# Mutating a nanobody against phosphoribosyl-ATP pyrophosphatase

The target, phosphoribosyl-ATP pyrophosphatase: MSDFLSELWLVIKKRIEEKPQGSYTAEIVKRGLPFAARKFGEESVELIVASLSEPRDSVIYEAADVIYHLMVLLALRGVDWAEVIKELERRSRAKSGAGGNS

The starting nanobody, numbered sequentially rather than by an antibody scheme: QVQLQESGGGLVQAGGSLRLSCAASEHLGDDYILGWFRQAPGKEREFVAAILVASGSTYYADSVKGRFTISRDNAKRTQYLQMSSLKPEDTAVYYCAAGNKYLGYRKAEYVGYWGQGTQVTVSS

In silico complex, binder last:
Amino acid sequence: MSDFLSELWLVIKKRIEEKPQGSYTAEIVKRGLPFAARKFGEESVELIVASLSEPRDSVIYEAADVIYHLMVLLALRGVDWAEVIKELERRSRAKSGAGGNS
Amino acid sequence: QVQLQESGGGLVQAGGSLRLSCAASEHLGDDYILGWFRQAPGKEREFVAAILVASGSTYYADSVKGRFTISRDNAKRTQYLQMSSLKPEDTAVYYCAAGNKYLGYRKAEYVGYWGQGTQVTVSS
């Protein structure tokens, strides 16, 4: 769907594979899955706080960080971003065999 | 190894101006966001300003909007922080920073490369 989210996914996978110096993403990978899961949780809490009490720009900022860390977590579990999108599309189509009510 | 070198810090009167420079030892490509953080005594390092290498888009902390301007010169591999209308509250060590453009630019944790810092002191 969005070319940018697909591009971001490829960038993240490349950084996980290459582990360049000075890369926060490479540091997450070096520390492993428990650390990646913790960082995702921390960013999720920051988004919750922003949603409840901070300006719109803060919500956008934290949501972007959540998406980034979600993609890192998925990559470490061997789940492709496209699989997540496909699952959401499957839910939206709901009743392909039930006739034209979608 | 990328090295970042700040210059231009010093003592300045309140209401005055100062320009900080940060030179990179190597070309930093389009995937980078460059910026400045500062740390006042007894405080945590906080975001000041950032600029995307690819687009030139700029971002500022609320406390400096309208007073500070970040810019860069790609040919010289140098970024600048023009500080105006300085207040005693701006007193801090200012650090040049470079990180991945896809990560939040406000968080020191995401920074991949730091400079050594340059002291800015604003007297009342």

All structures and binding effects here, however believable, were computed and not measured.

## 1. Y102R

With Y102R, computed binding went down sharply. In the parent sequence, the nanobody's CDR3 residue Tyr102 lay against the target's Phe4, Leu8, Val11 and Tyr68. The mutant could not be placed reliably on the target, probably because a charged, flexible arginine was a poor substitute for a ring on this hydrophobic patch.

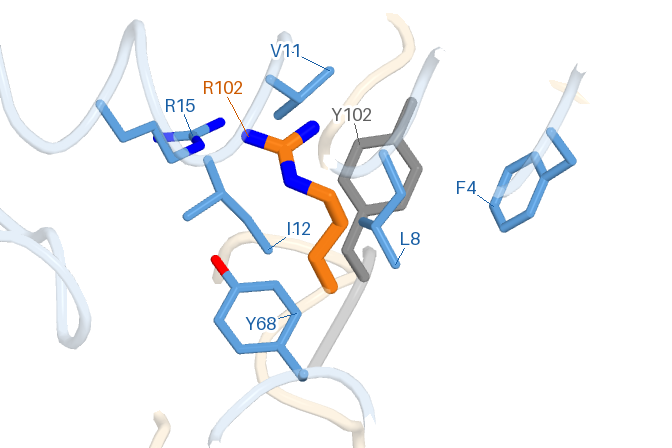
Y102R overlaid on the parent pose near Phe4, Leu8, Val11 and Tyr68, with the old side chain gray, the new one orange and target residues blue. These views use one predicted model apiece and draw its polar contacts as dashes; the description keeps to bonds found in a majority of the models.

## 2. Y32D + N100Y

Y32D + N100Y was expected to help, and this design became the parent sequence. Position 32, in CDR1, had no consistent target contact before or after. In CDR3, Asn100 had touched the target's Arg15 and hydrogen-bonded to its Tyr68, whereas Tyr100 rested against both. The broader ring may have outweighed the loss of that bond and of another, from the nanobody's Gly104 backbone to target Asp65. Neither mutation was tested alone, so the credit could not be assigned.

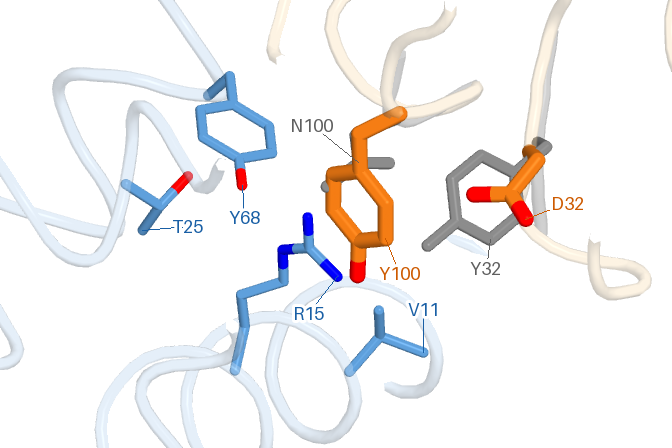
N100Y + Y32D, shown with target Val11, Arg15, Thr25 and Tyr68.

## 3. L103D + E109P

Computed binding fell steeply for L103D + E109P, and no dependable pose emerged. The nanobody's Leu103 had sat against target Tyr24 and Tyr68. Its Glu109 had also touched Tyr24 and formed a salt bridge with target Lys39, though close to the like-charged Glu42. A carboxylate between aromatic rings, the missing salt bridge or proline's backbone restriction could each have been responsible.

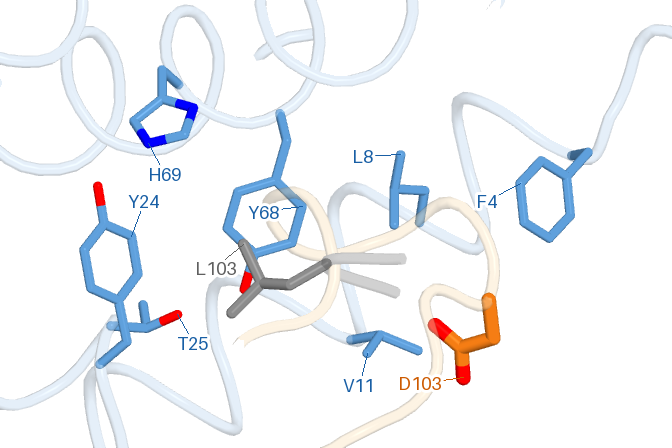
L103D overlaid on the parent pose, near target Tyr24, Tyr68 and His69.

## 4. R106Y + E109I

R106Y + E109I was expected to hurt badly. In the parent sequence, Arg106 lay along target Tyr61 and made a backbone hydrogen bond to it. Isoleucine at 109 could not replace the salt bridge to target Lys39, and tyrosine at 106 removed a positive charge near an acidic surface. Either might have mattered, but the modelled complex was too uncertain to show new contacts.

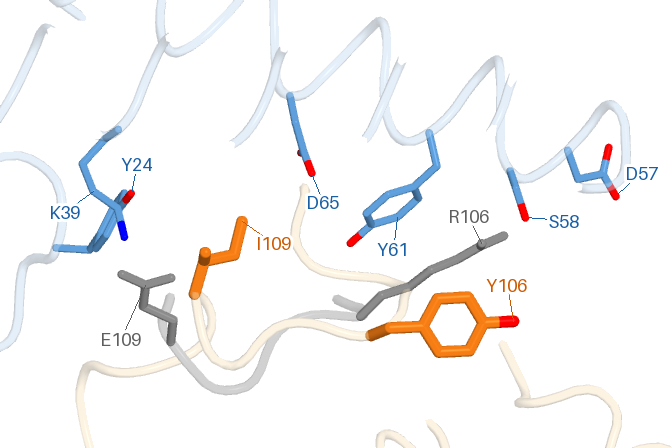
R106Y + E109I overlaid on the parent pose, with target Tyr24, Lys39, Tyr61 and Asp65.

## 5. K101A

K101A sent computed binding far down. Neither lysine nor alanine at this CDR3 position kept up a target contact, although the nanobody's Tyr110 stopped resting against target Asp65. The contacts did not explain so large a drop. Lys101 may have supported the loop's shape or offered a favorable charge toward an acidic target.

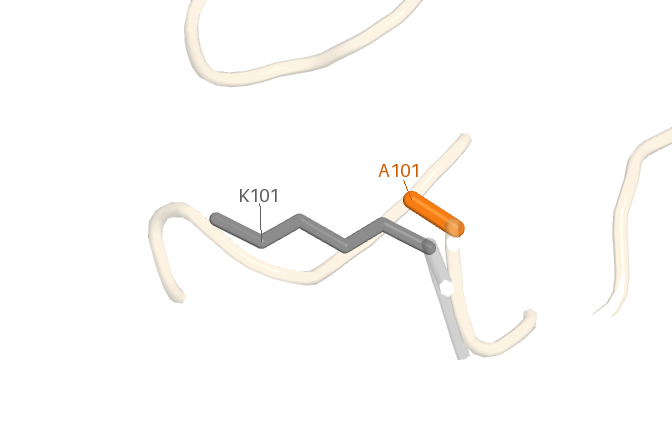
K101A, with no target residue near enough to be drawn.

## 6. Y102W + Y113H

A large fall in computed binding followed Y102W + Y113H. Trp102 still reached target Phe4, Leu8 and Tyr68 but missed Val11. The nanobody's Tyr113 had hydrogen-bonded to the backbone of Gln21 and covered Gly22 in a target loop, whereas His113 only grazed Gln21. Tyr110 again lost its packing against target Asp65. Both replacements were aromatic, which suggested that aromaticity alone was not enough at one or both sites.

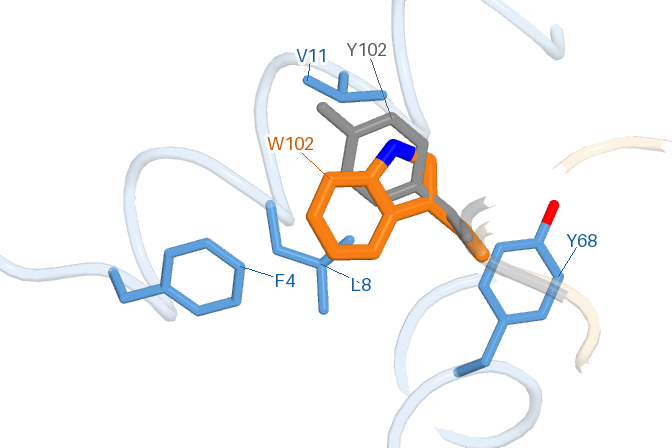
Y102W beside target Phe4, Leu8, Val11 and Tyr68.

## 7. Y100Q + Y102P

The pair Y100Q + Y102P was expected to do considerable harm. Gln100 kept contact with target Arg15 but not Tyr68, and Pro102 touched Leu8 and Tyr68 while losing Phe4 and Val11. A new hydrogen bond from the nanobody's Lys101 backbone to Arg15 did not compensate. Giving up both rings probably left the hydrophobic patch poorly covered.

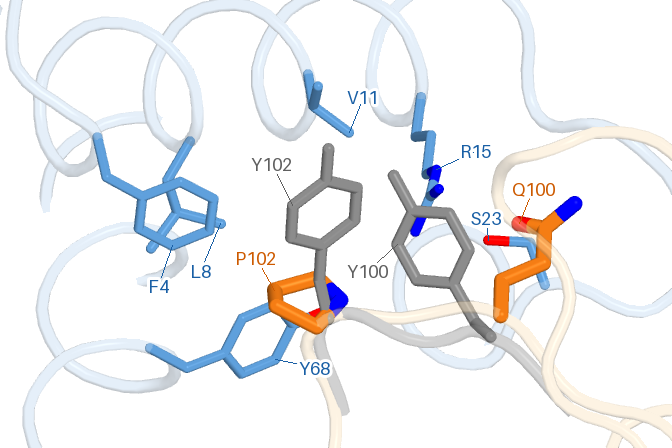
Y102P + Y100Q among target Phe4, Leu8, Val11, Arg15 and Tyr68.

## 8. Y105I

Computed binding went up with Y105I, which was carried forward with Y32D + N100Y as the new parent sequence. The nanobody's Tyr105 had leaned on target Tyr61 and made a backbone hydrogen bond to it. Ile105 made no lasting target contact, and the backbone bond from Arg106 to Tyr61 disappeared too. These losses did not explain the gain, though a β-branched residue may have favored a better CDR3 conformation.

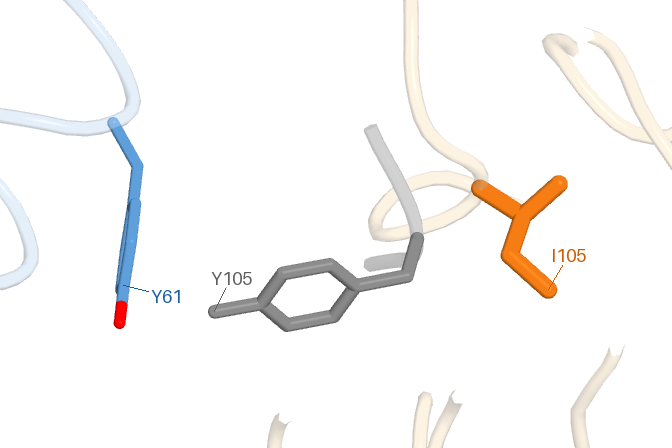
Y105I next to target Tyr61.

## 9. L103F + Y113M

For L103F + Y113M, computed binding dropped a long way. Phe103 retained target Tyr68 but lost the Tyr24 contact that leucine had made. Met113 no longer engaged the target, giving up the hydrogen bond to Gln21 and the contact with Gly22. Methionine lacked the hydroxyl and flat face of tyrosine, and phenylalanine may have been too bulky, but their effects could not be separated.

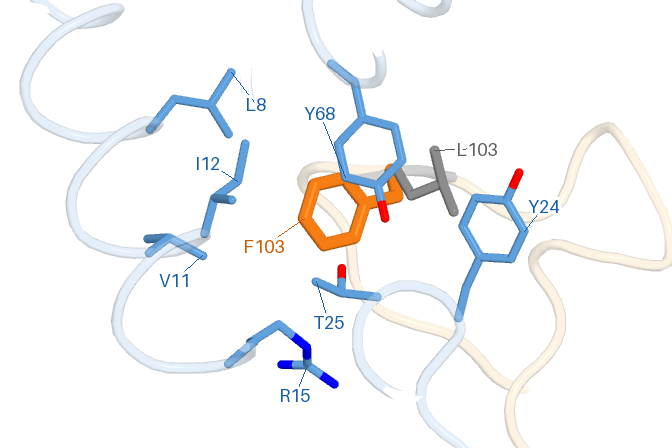
L103F with target Tyr24, Thr25 and Tyr68 among its neighbors.

## 10. L103V

On its own, L103V was expected to hurt. Val103 touched target Tyr24 and Tyr68 just as Leu103 had, so the contact partners gave no explanation. Being a carbon shorter and branched closer to the backbone, valine probably filled the space between the rings less snugly.

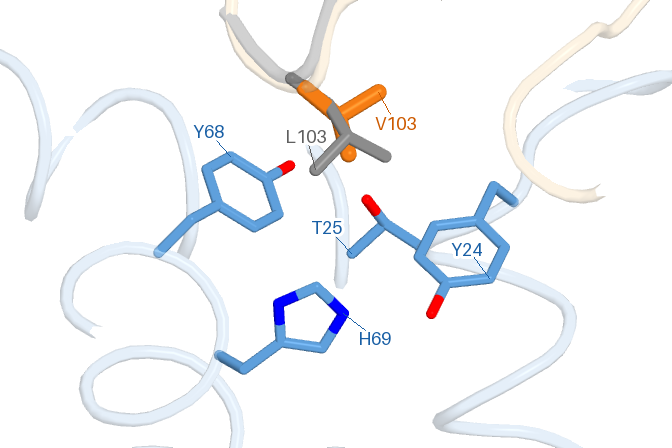
L103V near target Tyr24, Thr25, Tyr68 and His69.

## 11. L103T

L103T also lowered computed binding. Thr103 kept target Tyr68 but lost Tyr24. Elsewhere, the nanobody's Tyr102 regained contact with Tyr68, which it had lacked in the current parent sequence, and Arg106 gained a salt bridge to target Asp65. These additions apparently could not make up for a short, polar side chain in a site suited to leucine.

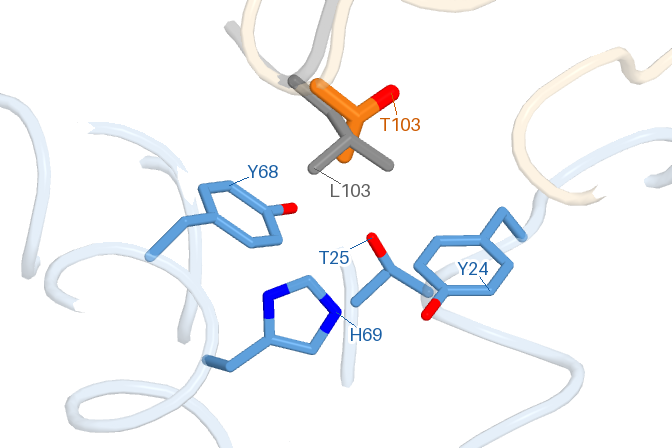
L103T near target Tyr24, Thr25, Tyr68 and His69.

## 12. Y100D

Computed binding stayed about level with Y100D, and the parent sequence kept its tyrosine. Tyr100, which by now rested only against target Arg15, gave way to an aspartate that formed a salt bridge with it. The nanobody's Asp31 gained a salt bridge to Arg15 as well. Arginine can pair with either a ring or a carboxylate, and here the two seemed roughly interchangeable.

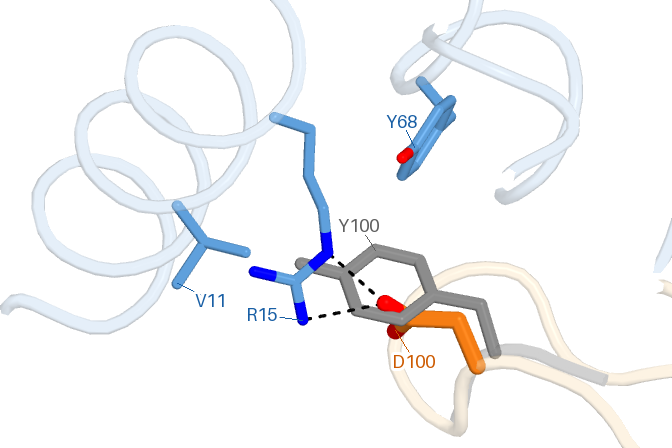
Y100D with target Val11, Arg15 and Tyr68.

## 13. R106K

Although it preserved the charge, R106K was expected to hurt. Lys106 lay against target Tyr61, as Arg106 had, so the contacts did not reveal the cause. Arginine's flat guanidinium group may have suited the aromatic ring better than lysine's compact amino group.

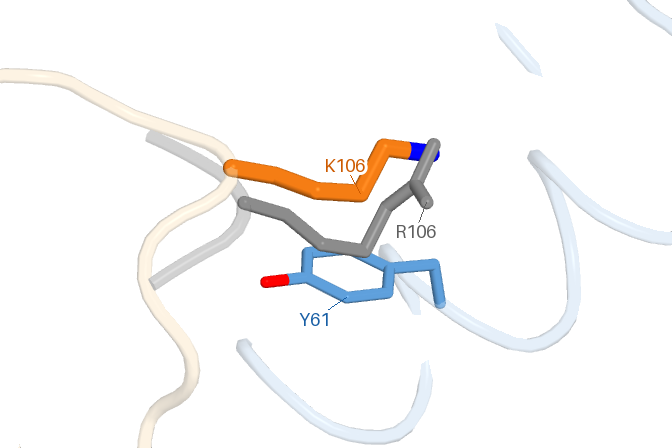
R106K beside target Tyr61.

## 14. E109R + Y110E

Computed binding plunged with E109R + Y110E, leaving no trustworthy pose. The nanobody's Tyr110 had nestled against target Tyr24, Asp65 and His69 and hydrogen-bonded to Glu43 and Asp65. A glutamate there would have brought negative charge to those acids. Arg109 might have relieved the repulsion Glu109 faced from target Glu42 and Glu43, but would have replaced the salt bridge to Lys39 with a pairing of like charges.

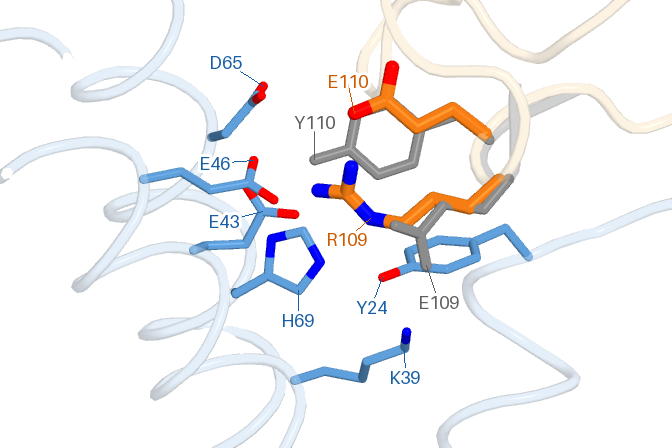
E109R + Y110E overlaid on the parent pose, with target Tyr24, Lys39, Glu43, Asp65 and His69.

## 15. Y102G + G112L

Y102G + G112L was expected to hurt severely, and its position on the target was unresolved. Glycine removed the ring that had covered target Phe4, Leu8 and Val11. The nanobody's Gly112 had only brushed target Gly22, and a leucine there might have crowded that loop or strained CDR3. Either mutation could have contributed.

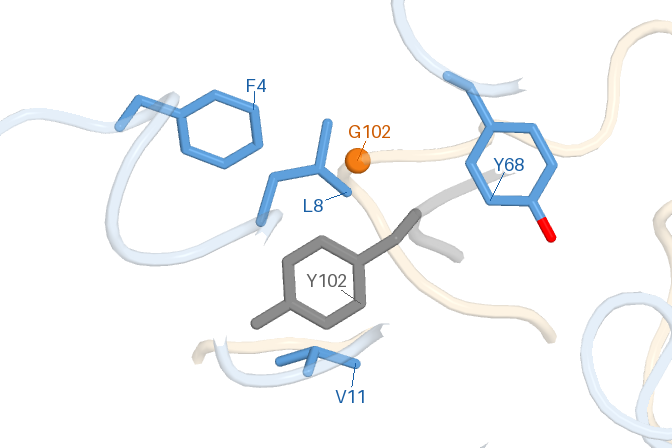
Y102G with target Phe4, Leu8, Val11 and Tyr68.

## 16. L103Y

L103Y brought computed binding down heavily. Yet Tyr103 kept target Tyr24 and Tyr68 and added a hydrogen bond to the Tyr24 backbone. The nanobody's Tyr100 also gained contact with target Val11, and Glu109 was no longer close to target Glu42. These favorable-looking changes did not account for the result. The larger ring may have forced the loop into a poorer overall fit.

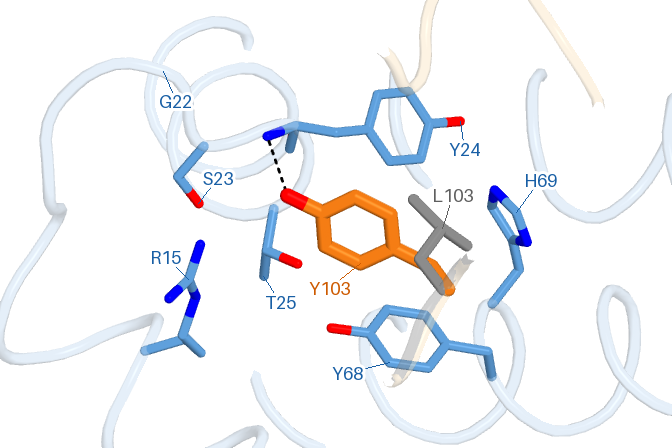
L103Y among target Gly22, Ser23, Tyr24, Thr25 and Tyr68.

## 17. Y102S

With Y102S, computed binding declined drastically and the nanobody had no well-defined pose. Serine kept a hydroxyl but lacked the ring that had spanned target Phe4, Leu8 and Val11. As a single mutation, it supported the inference that this patch needed a broad nonpolar surface.

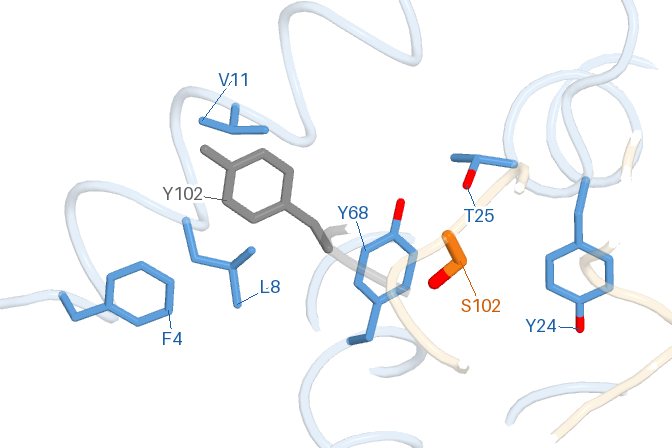
Y102S overlaid on the parent pose, near target Phe4, Leu8, Val11 and Tyr68.

## What the predictions favored

The best design combined Y32D + N100Y + Y105I. It had a confidently modelled interface, and its computed binding was far above that of the starting nanobody.

Its sequence: QVQLQESGGGLVQAGGSLRLSCAASEHLGDDDILGWFRQAPGKEREFVAAILVASGSTYYADSVKGRFTISRDNAKRTQYLQMSSLKPEDTAVYYCAAGYKYLGIRKAEYVGYWGQGTQVTVSS

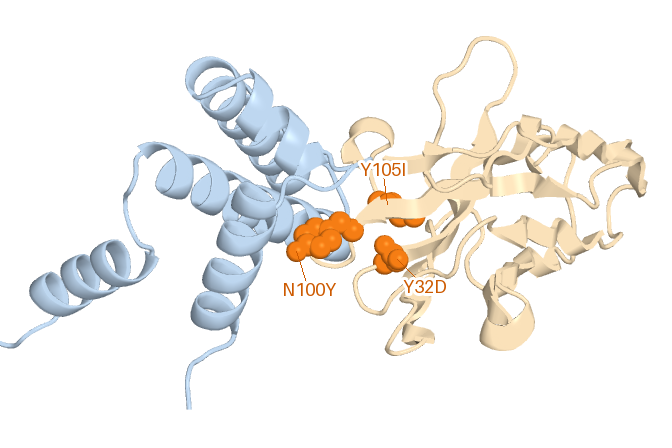
The final complex, with the target pale blue, the nanobody pale orange and side chains that differ from the start as orange spheres.

CDR3 carried the interface. On the hydrophobic side, the predictions favored tyrosine at 102, over target Phe4, Leu8 and Val11, and leucine at 103, against target Tyr24 and Tyr68. Every design that replaced either fared worse, and at 103 smaller, more polar and larger side chains all lost ground as single mutations. Position 100 was more permissive, with tyrosine or aspartate facing target Arg15.

On the charged side, the nanobody's Lys107 formed salt bridges with target Glu43, Glu46, Glu62 and Asp65, although it was never mutated. Arginine was preferred to lysine at 106, beside target Tyr61. Glu109 paired with target Lys39, Tyr110 combined packing with hydrogen bonds to target Glu43 and Asp65, and Tyr113 held the target's Gln21–Gly22 loop. These last three were changed only in double mutants, so the case for keeping each was less direct.

Away from direct contact, the predictions favored isoleucine over tyrosine at 105 and lysine over alanine at 101. They argued against putting charged or small residues on the hydrophobic patch, adding bulk at 103, and assuming that a CDR3 residue was dispensable because it did not touch the target.